# Fitting a nanobody to a helical site on a phage portal protein

This site on a Sulfobacillus phage portal protein poses a mixed chemical problem. Its helices expose hydrocarbon and aromatic surface among polar and charged groups, so a binder must cover greasy patches without stranding hydrogen-bond partners.

Target sequence, possibly a single domain: MEFKDHGLALRPVRIDDGSILYKILAYAHEVYRRCMRGELSYARKMIIGLAEYAVEGWHMEAGRLPEGSKAEGGRTVLDPWQLNMLDAWNPCGDAKAVLGTMTGMVPELSRLNIELSKITGCDPKTETWQRAWELVI

Starting nanobody: QVQLVETGGGLVQAGGSLRLSCATSGFTVRPLIMGWYRQAPGKERELVASITRRGIIIYADSVKGRFTISRDNAKNTISLEMNSLKPDDTAVYYCNIFQITENAEENWGQGTQVTVSS

Predicted complex (target, then binder):
């Protein structure tokens, strides 16, 4: 499964009173639950969803508008390090490998949670964030 | 203050073994992810192995079956057992931890050189 130019669409994700934070944590829980049940195709789709939240976060961090802005606001304006991260977030393999992919995403998703919270004036809820990840990784 | 101190690096012939150790201290919360990275001259730093609080272990494909990461929570150490070493494993190896406090905090050791001669 490739994340480069292949269909990773920007979705309209609004920053509000923690909704993006809870959506990320909900997807993480679904990755864990689906992996424990052996439902890897679904778990991999949830990994793609987490990657899409990261892309949206990068655009917001750069001051780019969500869906409906200029066309270059999509995936084609990402920096090389961001594209390299997307390439590394490849959820191939068994349940352990899928959970390993999610584990590799945690530092960047955590950095984005904190930076976007600063930008929007929201509480990053870092204790809740840490505790939620402890449940699934 | 968080401190990470690596030991166990050195010069070894191809096919040989080394054990790296990382003494960790100074945490205000227990780390979420701990691991080893390496950087060869002229290359970007890459993950070698990591272990989470729940014991999820990740290995780079290039080291699977040859390297083993472990931790000892009582001694606050993480270790990397490296067997069947190849010249391509030559690099500076860094201990790393990740935790979430008021910030997303990533801490690195000073690094220890591993040189594998052919």
């Amino acid at each position: 499964m490739e994340f480069k130019d292949h269909g990773l669409a920007l979705r309209p994700v609004r920053i509000d009173d923690g909704s993006i934070l809870y959506k990320i944590l909900a997807y993480a829980h679904e990755v864990y639950r689906r992996c424990m049940r052996g439902e890897l195709s679904y778990a991999r789709k949830m990994i793609i969803g987490l990657a899409e939240y990261a892309v949206e976060g990068w655009h917001m961090e750069a001051g780019r508008l969500p869906e409906g802005s200029k066309a270059e606001g999509g995936r084609t304006v990402l920096d090389p390090w961001q594209l390299n991260m997307l390439d590394a977030w490849n959820p191939c393999g068994d349940a352990k490998a899928v959970l390993g992919t999610m584990t590799g995403m945690v530092p960047e998703l955590s950095r984005l949670n904190i930076e976007l919270s600063k930008i929007t004036g929201c509480d990053p809820k870092t204790e809740t964030w840490q505790r939620a990840w402890e449940l699934v990784i | 203050q968080v401190q990470l101190v690596e030991t166990g690096g050195g010069l070894v012939q191809a096919g040989g073994s080394l054990r790296l150790s990382c003494a960790t201290s100074g945490f205000t919360v227990r780390p979420l992810i701990m691991g080893w990275y390496r950087q060869a001259p002229g290359k970007e730093r890459e993950l070698v192995a990591s272990i989470t609080r729940r014991g999820i272990i990740i290995y780079a494909d290039s080291v699977k079956g040859r390297f083993t990461i472990s931790r000892d929570n009582a001694k606050n150490t993480i270790s990397l057992e490296m067997n069947s070493l190849k010249p391509d494993d030559t690099a500076v190896y860094y201990c790393n931890i990740f935790q979430i406090t008021e910030n997303a905090e990533e801490n690195w050791g000073q690094g220890t050189q591993v040189t594998v001669s052919s």

Numbering runs sequentially along each chain, not by an antibody scheme. Structures and binding changes alike are computational predictions, not observations. Each round changes the parent, meaning the best design so far.

## Round 1: p.Ile100Thr

With p.Ile100Thr, affinity for the target will probably fall sharply. In CDR3, Ile100 packs against target Ser110, Thr126, Trp129 and Gln130, and its backbone hydrogen-bonds to Gln130. Threonine is smaller and more polar, so it may fill this space poorly, though the variant has no reliable pose to inspect. The parent stays.

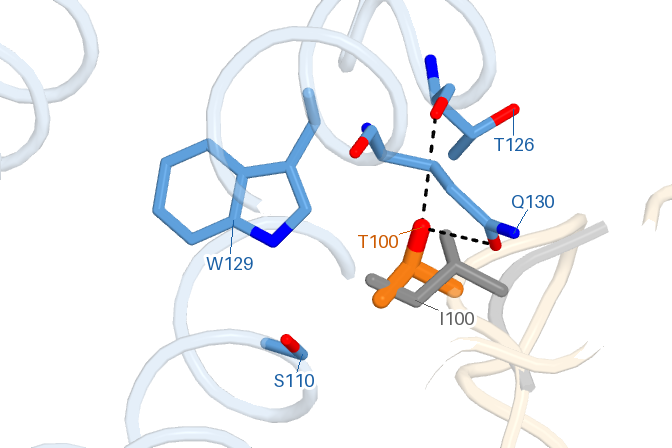
The p.Ile100Thr change near target Ser110, Thr126, Trp129 and Gln130, with the old side chain gray, the new one orange and target residues blue. Only one of the repeated predictions is pictured each time, with dashes for its possible hydrogen bonds; only those that persist from model to model count as bonds in the text.

## Round 2: p.Gln99Arg

The p.Gln99Arg variant shows much better predicted binding and becomes the parent. Both the old and new CDR3 side chains only graze target Gln130, while binder Arg53 loses its packing and salt bridge with target Glu134. These contacts do not explain the gain.

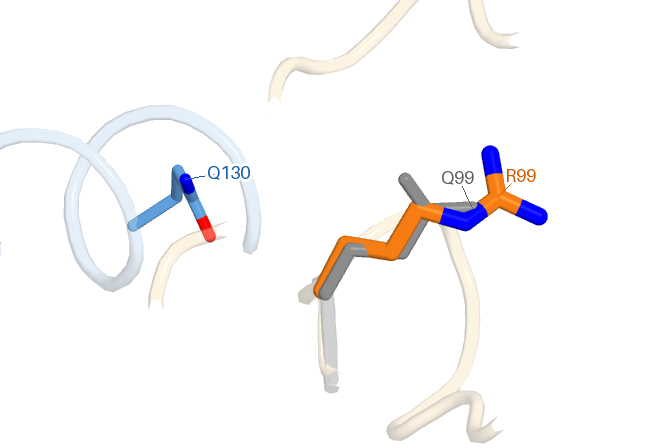
The p.Gln99Arg change beside target Gln130.

## Round 3: p.Ile100Leu

The p.Ile100Leu variant loses considerable affinity in the model and is dropped. Leucine keeps most of isoleucine's contacts but misses target Thr126, although binder Ile33 gains packing against target Val106. With threonine also disfavored, this position seems to need both isoleucine's hydrophobic bulk and its branching pattern.

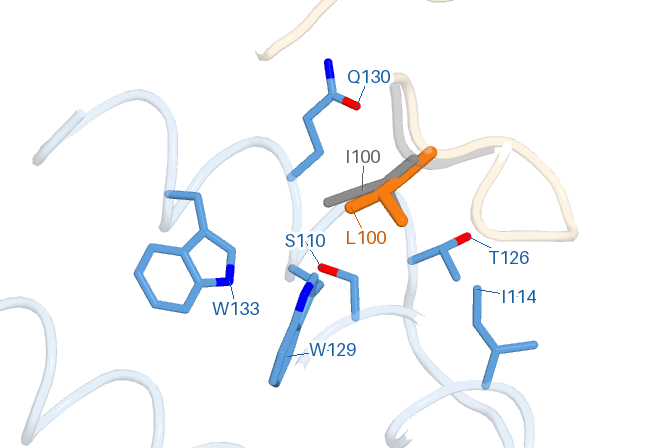
The p.Ile100Leu change among target Ser110, Thr126, Trp129 and Gln130.

## Round 4: p.Leu32Thr

The predicted effect of p.Leu32Thr is strongly unfavorable, so the parent stays. In CDR1, Leu32 rests against target Gln130, Trp133 and Glu134. Threonine trades that packing for a hydrogen bond to Glu134 and contact with Ile137, and binder Val29 and Arg30 release target Gln130. The polar bond apparently cannot repay the lost packing.

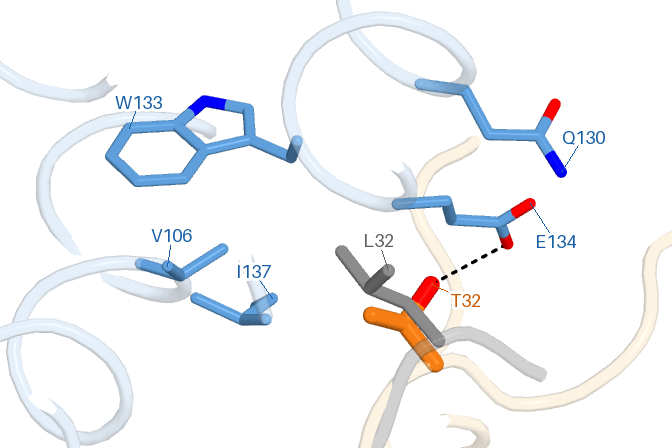
The p.Leu32Thr change near target Gln130, Trp133, Glu134 and Ile137.

## Round 5: p.Ile58Leu

With p.Ile58Leu, affinity will probably stay about level, and the change is not kept. In CDR2, Ile58 lies against target Gly100 and Thr103, whereas leucine only brushes Gly100. Binder Arg30 gains a salt bridge to target Glu134. Either the packing at 58 matters little or the bridge offsets its loss.

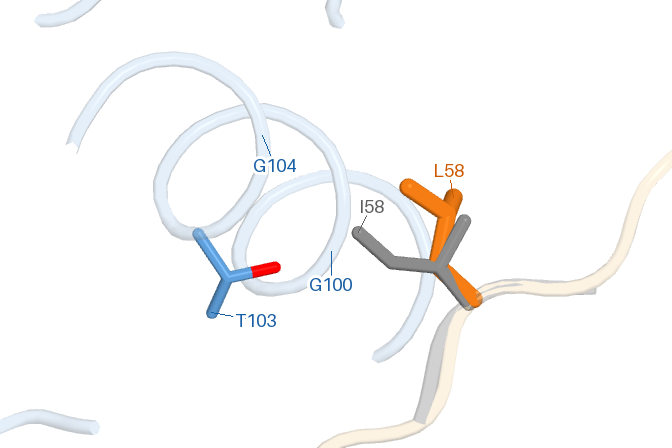
The p.Ile58Leu change beside target Gly100 and Thr103.

## Round 6: p.Ile56Phe

The p.Ile56Phe variant shows much poorer predicted binding and is set aside. Ile56 in CDR2 touches target Leu99 and Ile137, but phenylalanine retains only Leu99. Despite added packing by binder Ile33 and Phe98, a flat ring seems a poor substitute for a compact branch between these aliphatic partners.

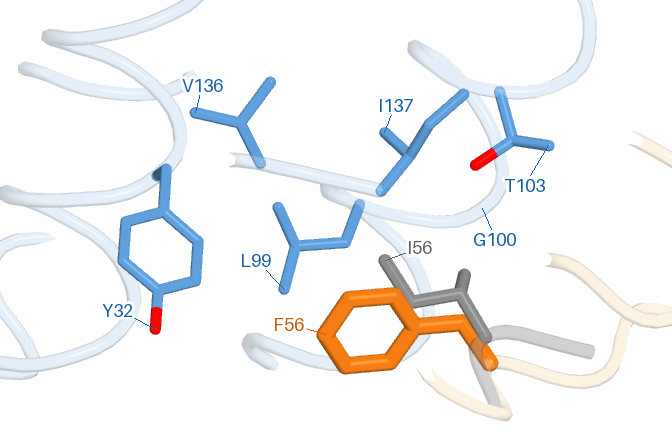
The p.Ile56Phe change near target Leu99 and Ile137.

## Round 7: p.Thr52Tyr/p.Ile56Val/p.Ile58Thr

This CDR2 variant is predicted to lose much of its affinity, and the parent stays. Thr52 packs against target Thr103 and Ile137 and hydrogen-bonds to the Ile137 backbone. Tyrosine may crowd that spot while the smaller residues at 56 and 58 withdraw packing. No dependable pose emerges, and the effects cannot be separated.

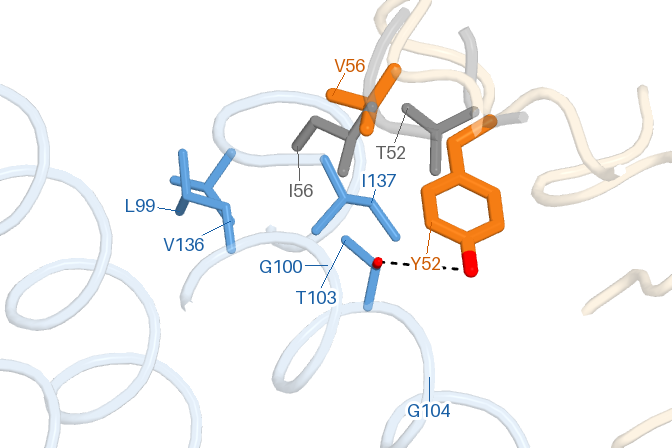
The p.Thr52Tyr and p.Ile56Val changes near target Leu99, Thr103 and Ile137.

## Round 8: p.Leu32Tyr/p.Arg53Trp/p.Gly55Ala

Together, these changes are computed to be highly unfavorable and are discarded. In the parent's CDR2, Arg53 skims target Glu134 and Ile137, and Gly55 makes no lasting contact. Large rings at 32 and 53 could crowd the target, or alanine could strain the loop, but the pose is too uncertain to tell.

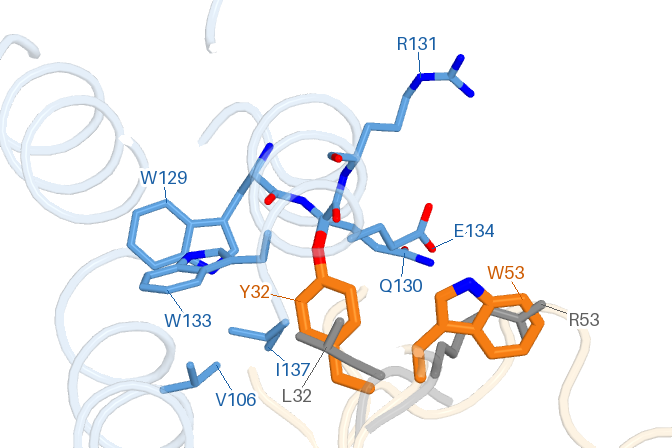
The p.Leu32Tyr and p.Arg53Trp changes near target Trp133, Glu134 and Ile137.

## Round 9: p.Leu32His

With p.Leu32His, affinity will probably drop steeply, so leucine remains. Histidine packs against target Gln130 and Glu134 and hydrogen-bonds to the latter, and binder Arg53 regains its salt bridge. Yet, as with threonine, position 32 leaves target Trp133, and binder Val29 and Arg30 let go of Gln130. Nonpolar contact with the tryptophan appears more valuable than these polar gains.

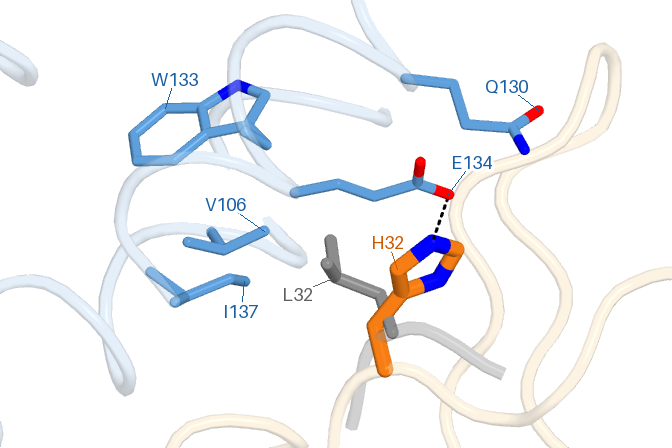
The p.Leu32His change near target Gln130, Trp133 and Glu134.

## Round 10: p.Leu32Ala

The p.Leu32Ala variant shows far weaker predicted binding and is dropped. It yields no trustworthy pose. A methyl group presumably cannot span target Gln130, Trp133 and Glu134 as leucine does, suggesting that size matters here alongside nonpolar character.

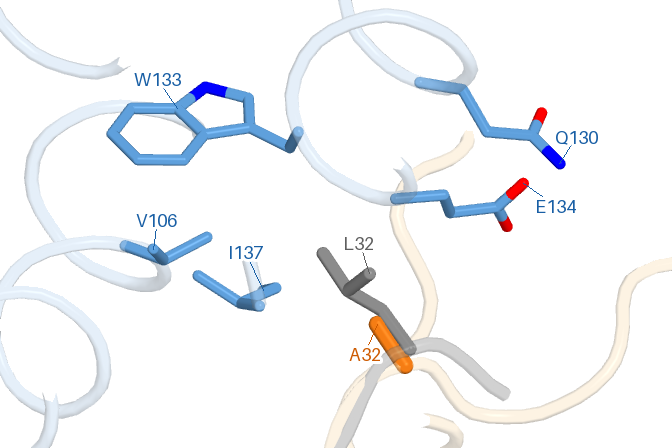
The p.Leu32Ala change facing target Gln130, Trp133 and Glu134.

## Round 11: p.Val29Gln

The p.Val29Gln variant suffers a large loss of modelled affinity, and the parent stays. Both CDR1 side chains pack against target Gln130, and the variant even restores the salt bridge from binder Arg53 to target Glu134. The contacts leave this loss unexplained.

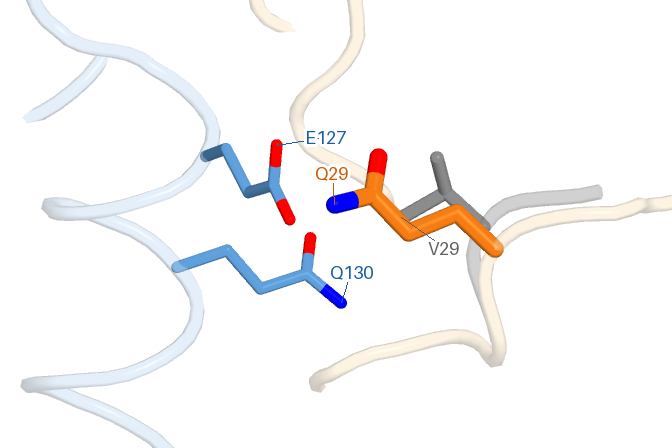
The p.Val29Gln change near target Glu127 and Gln130.

## Round 12: p.Ile58Tyr

The predicted effect of p.Ile58Tyr is markedly unfavorable, and it is not kept. Tyrosine gives up the packing against target Gly100 and Thr103 without finding a stable partner. Since leucine loses most of that packing harmlessly, the bulky ring itself may be the problem.

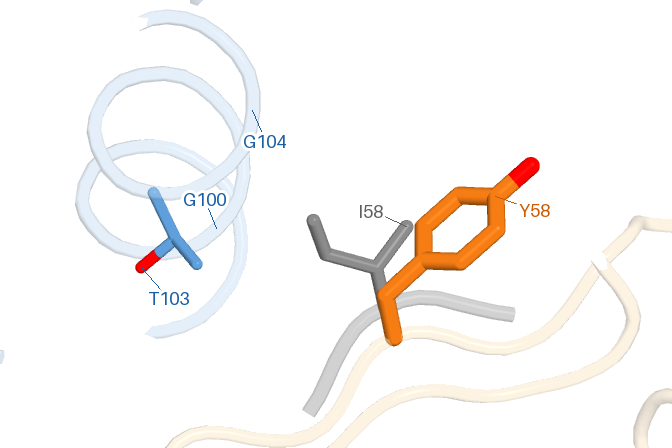
The p.Ile58Tyr change near target Gly100 and Thr103.

## Round 13: p.Arg30Asn/p.Arg54Met/p.Asn103Trp

With these changes, affinity will probably decrease greatly, so the parent stays. In CDR2, Arg54 hydrogen-bonds to target Tyr32 and the Leu135 backbone. Methionine loses those bonds and the Leu135 packing, while still touching Tyr32, Val136 and Ile137. Binder Asn30 preserves the backbone bond to target Gln130, and binder Trp103 makes only glancing contact. Losing Arg54's polar tip is a plausible cause, though it is not isolated.

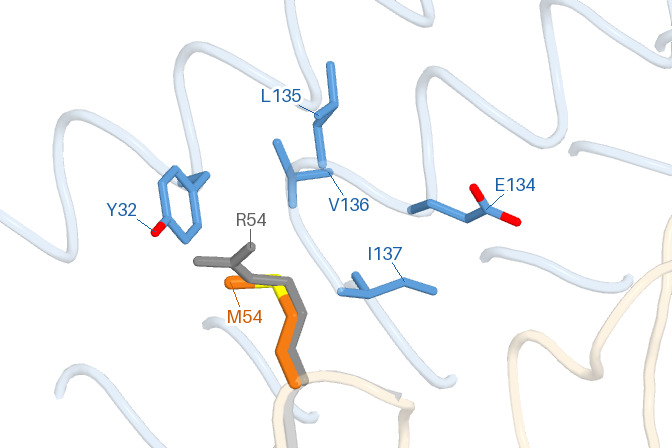
The p.Arg54Met change among target Tyr32, Leu135, Val136 and Ile137.

## Round 14: p.Arg53Val

The p.Arg53Val variant shows better predicted binding and becomes the parent, retaining Arg99. Where arginine only skims target Glu134 and Ile137, valine packs against Glu134, although binder Arg54 loses its packing with target Tyr32. A short, settled side chain may serve better than a flexible one whose salt bridge comes and goes.

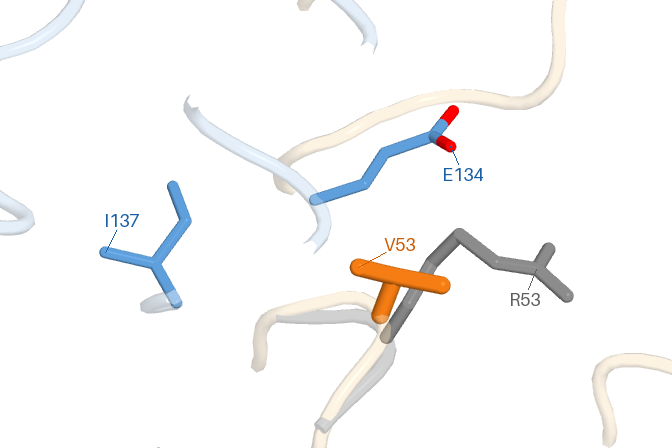
The p.Arg53Val change beside target Glu134 and Ile137.

## Round 15: p.Arg30Asn/p.Leu32Trp/p.Phe98Ile

This variant is predicted to lose substantial affinity and is discarded. In the parent, Arg30's backbone bonds to target Gln130, Leu32 meets Trp133, and Phe98 in CDR3 covers Pro107 and Ser110. Tryptophan may overfill its space while isoleucine underfills the ring's, but no credible pose supports either guess.

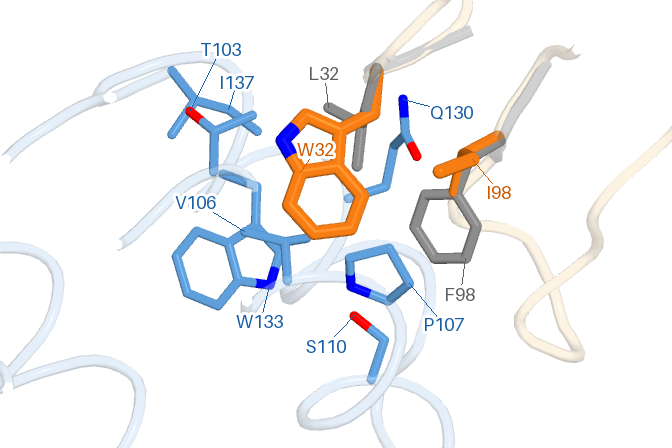
The p.Leu32Trp and p.Phe98Ile changes near target Pro107, Ser110 and Trp133, with the variant laid onto the parent's pose.

## Round 16: p.Asn103Lys

The computed effect of p.Asn103Lys is roughly neutral, and the parent stays. Asn103 in CDR3 lightly brushes target Ile114 and Lys118, and lysine makes no persistent contact. This position seems peripheral.

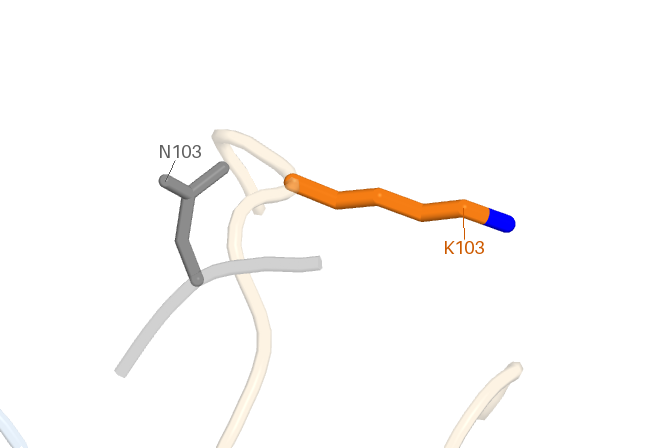
The p.Asn103Lys change, with the parent laid onto the new pose and no target residue close enough to draw.

## Round 17: p.Leu32Tyr/p.Thr52Val/p.Thr101Trp

With these changes, affinity will probably fall a long way, and none is kept. Valine lacks the hydroxyl that lets Thr52 bond to the target Ile137 backbone. Bulky rings replace both Leu32 and CDR3's Thr101, whose backbone bonds to target Thr126. The pose is unresolved, and any of these could contribute.

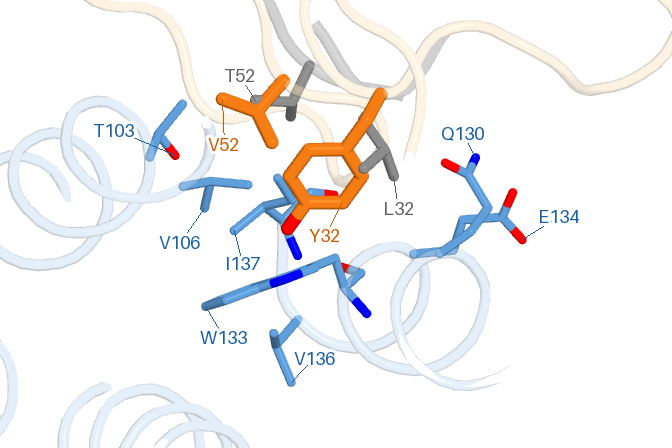
The p.Leu32Tyr and p.Thr52Val changes near target Trp133 and Ile137, with the variant laid onto the parent's pose.

## Round 18: p.Thr52Ser/p.Ile58Thr/p.Glu106Met

This variant shows better predicted binding and becomes the parent. Ser52 keeps the hydrogen bond and packing with target Ile137 but releases Thr103, and Thr58 only grazes target Gly100. In CDR3, Glu106 has no steady partner, whereas methionine packs against target Pro107. That nonpolar contact may outweigh the trimmed packing, but no change is tested alone.

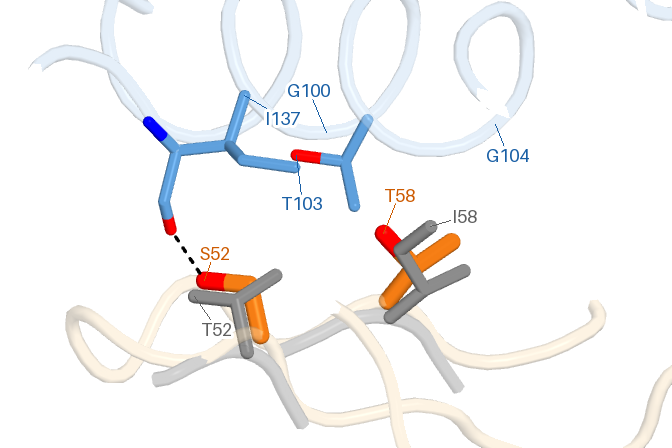
The p.Thr52Ser and p.Ile58Thr changes near target Gly100, Thr103 and Ile137.

## The resulting design

The best design carries p.Thr52Ser/p.Arg53Val/p.Ile58Thr/p.Gln99Arg/p.Glu106Met. It is predicted to bind far better than the starting nanobody, and its interface is modelled with confidence.

Its sequence: QVQLVETGGGLVQAGGSLRLSCATSGFTVRPLIMGWYRQAPGKERELVASISVRGIITYADSVKGRFTISRDNAKNTISLEMNSLKPDDTAVYYCNIFRITENAEMNWGQGTQVTVSS

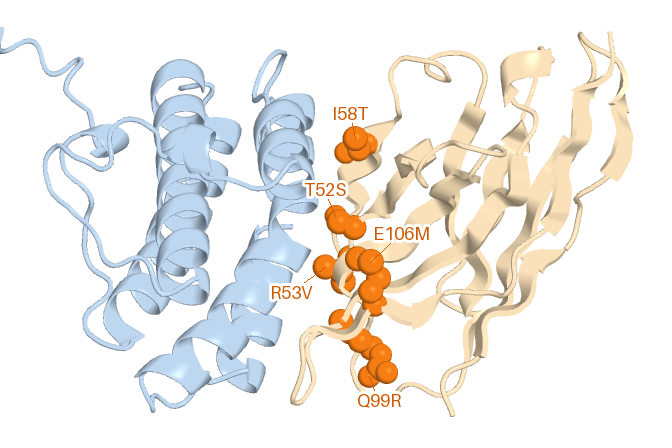
The whole complex, with the target pale blue, the binder pale orange and side chains that differ from the start shown as orange spheres.

## What this target wants

The predictions favor closely fitted aliphatic side chains: binder Leu32 against target Trp133, Ile100 against Thr126 and Trp129, and Ile56 between Leu99 and Ile137. Binder Ile33, Phe98 and Met106 add nonpolar cover around target Pro107, though their individual contributions are untested.

The favored designs also keep a small hydroxyl residue at binder position 52 for the target Ile137 backbone, Arg54 for target Tyr32 and Leu135, and backbone bonds from binder 30, 100 and 101 to target Gln130 and Thr126. Valine is preferred to arginine at 53, while Val29 and Arg99 are favored for reasons the contacts do not reveal.

The predictions argue against smaller or polar residues at binder 32 and 100, even leucine at 100, and aromatic rings at 56 or 58. They also discourage trading close packing for a polar bond to target Glu134.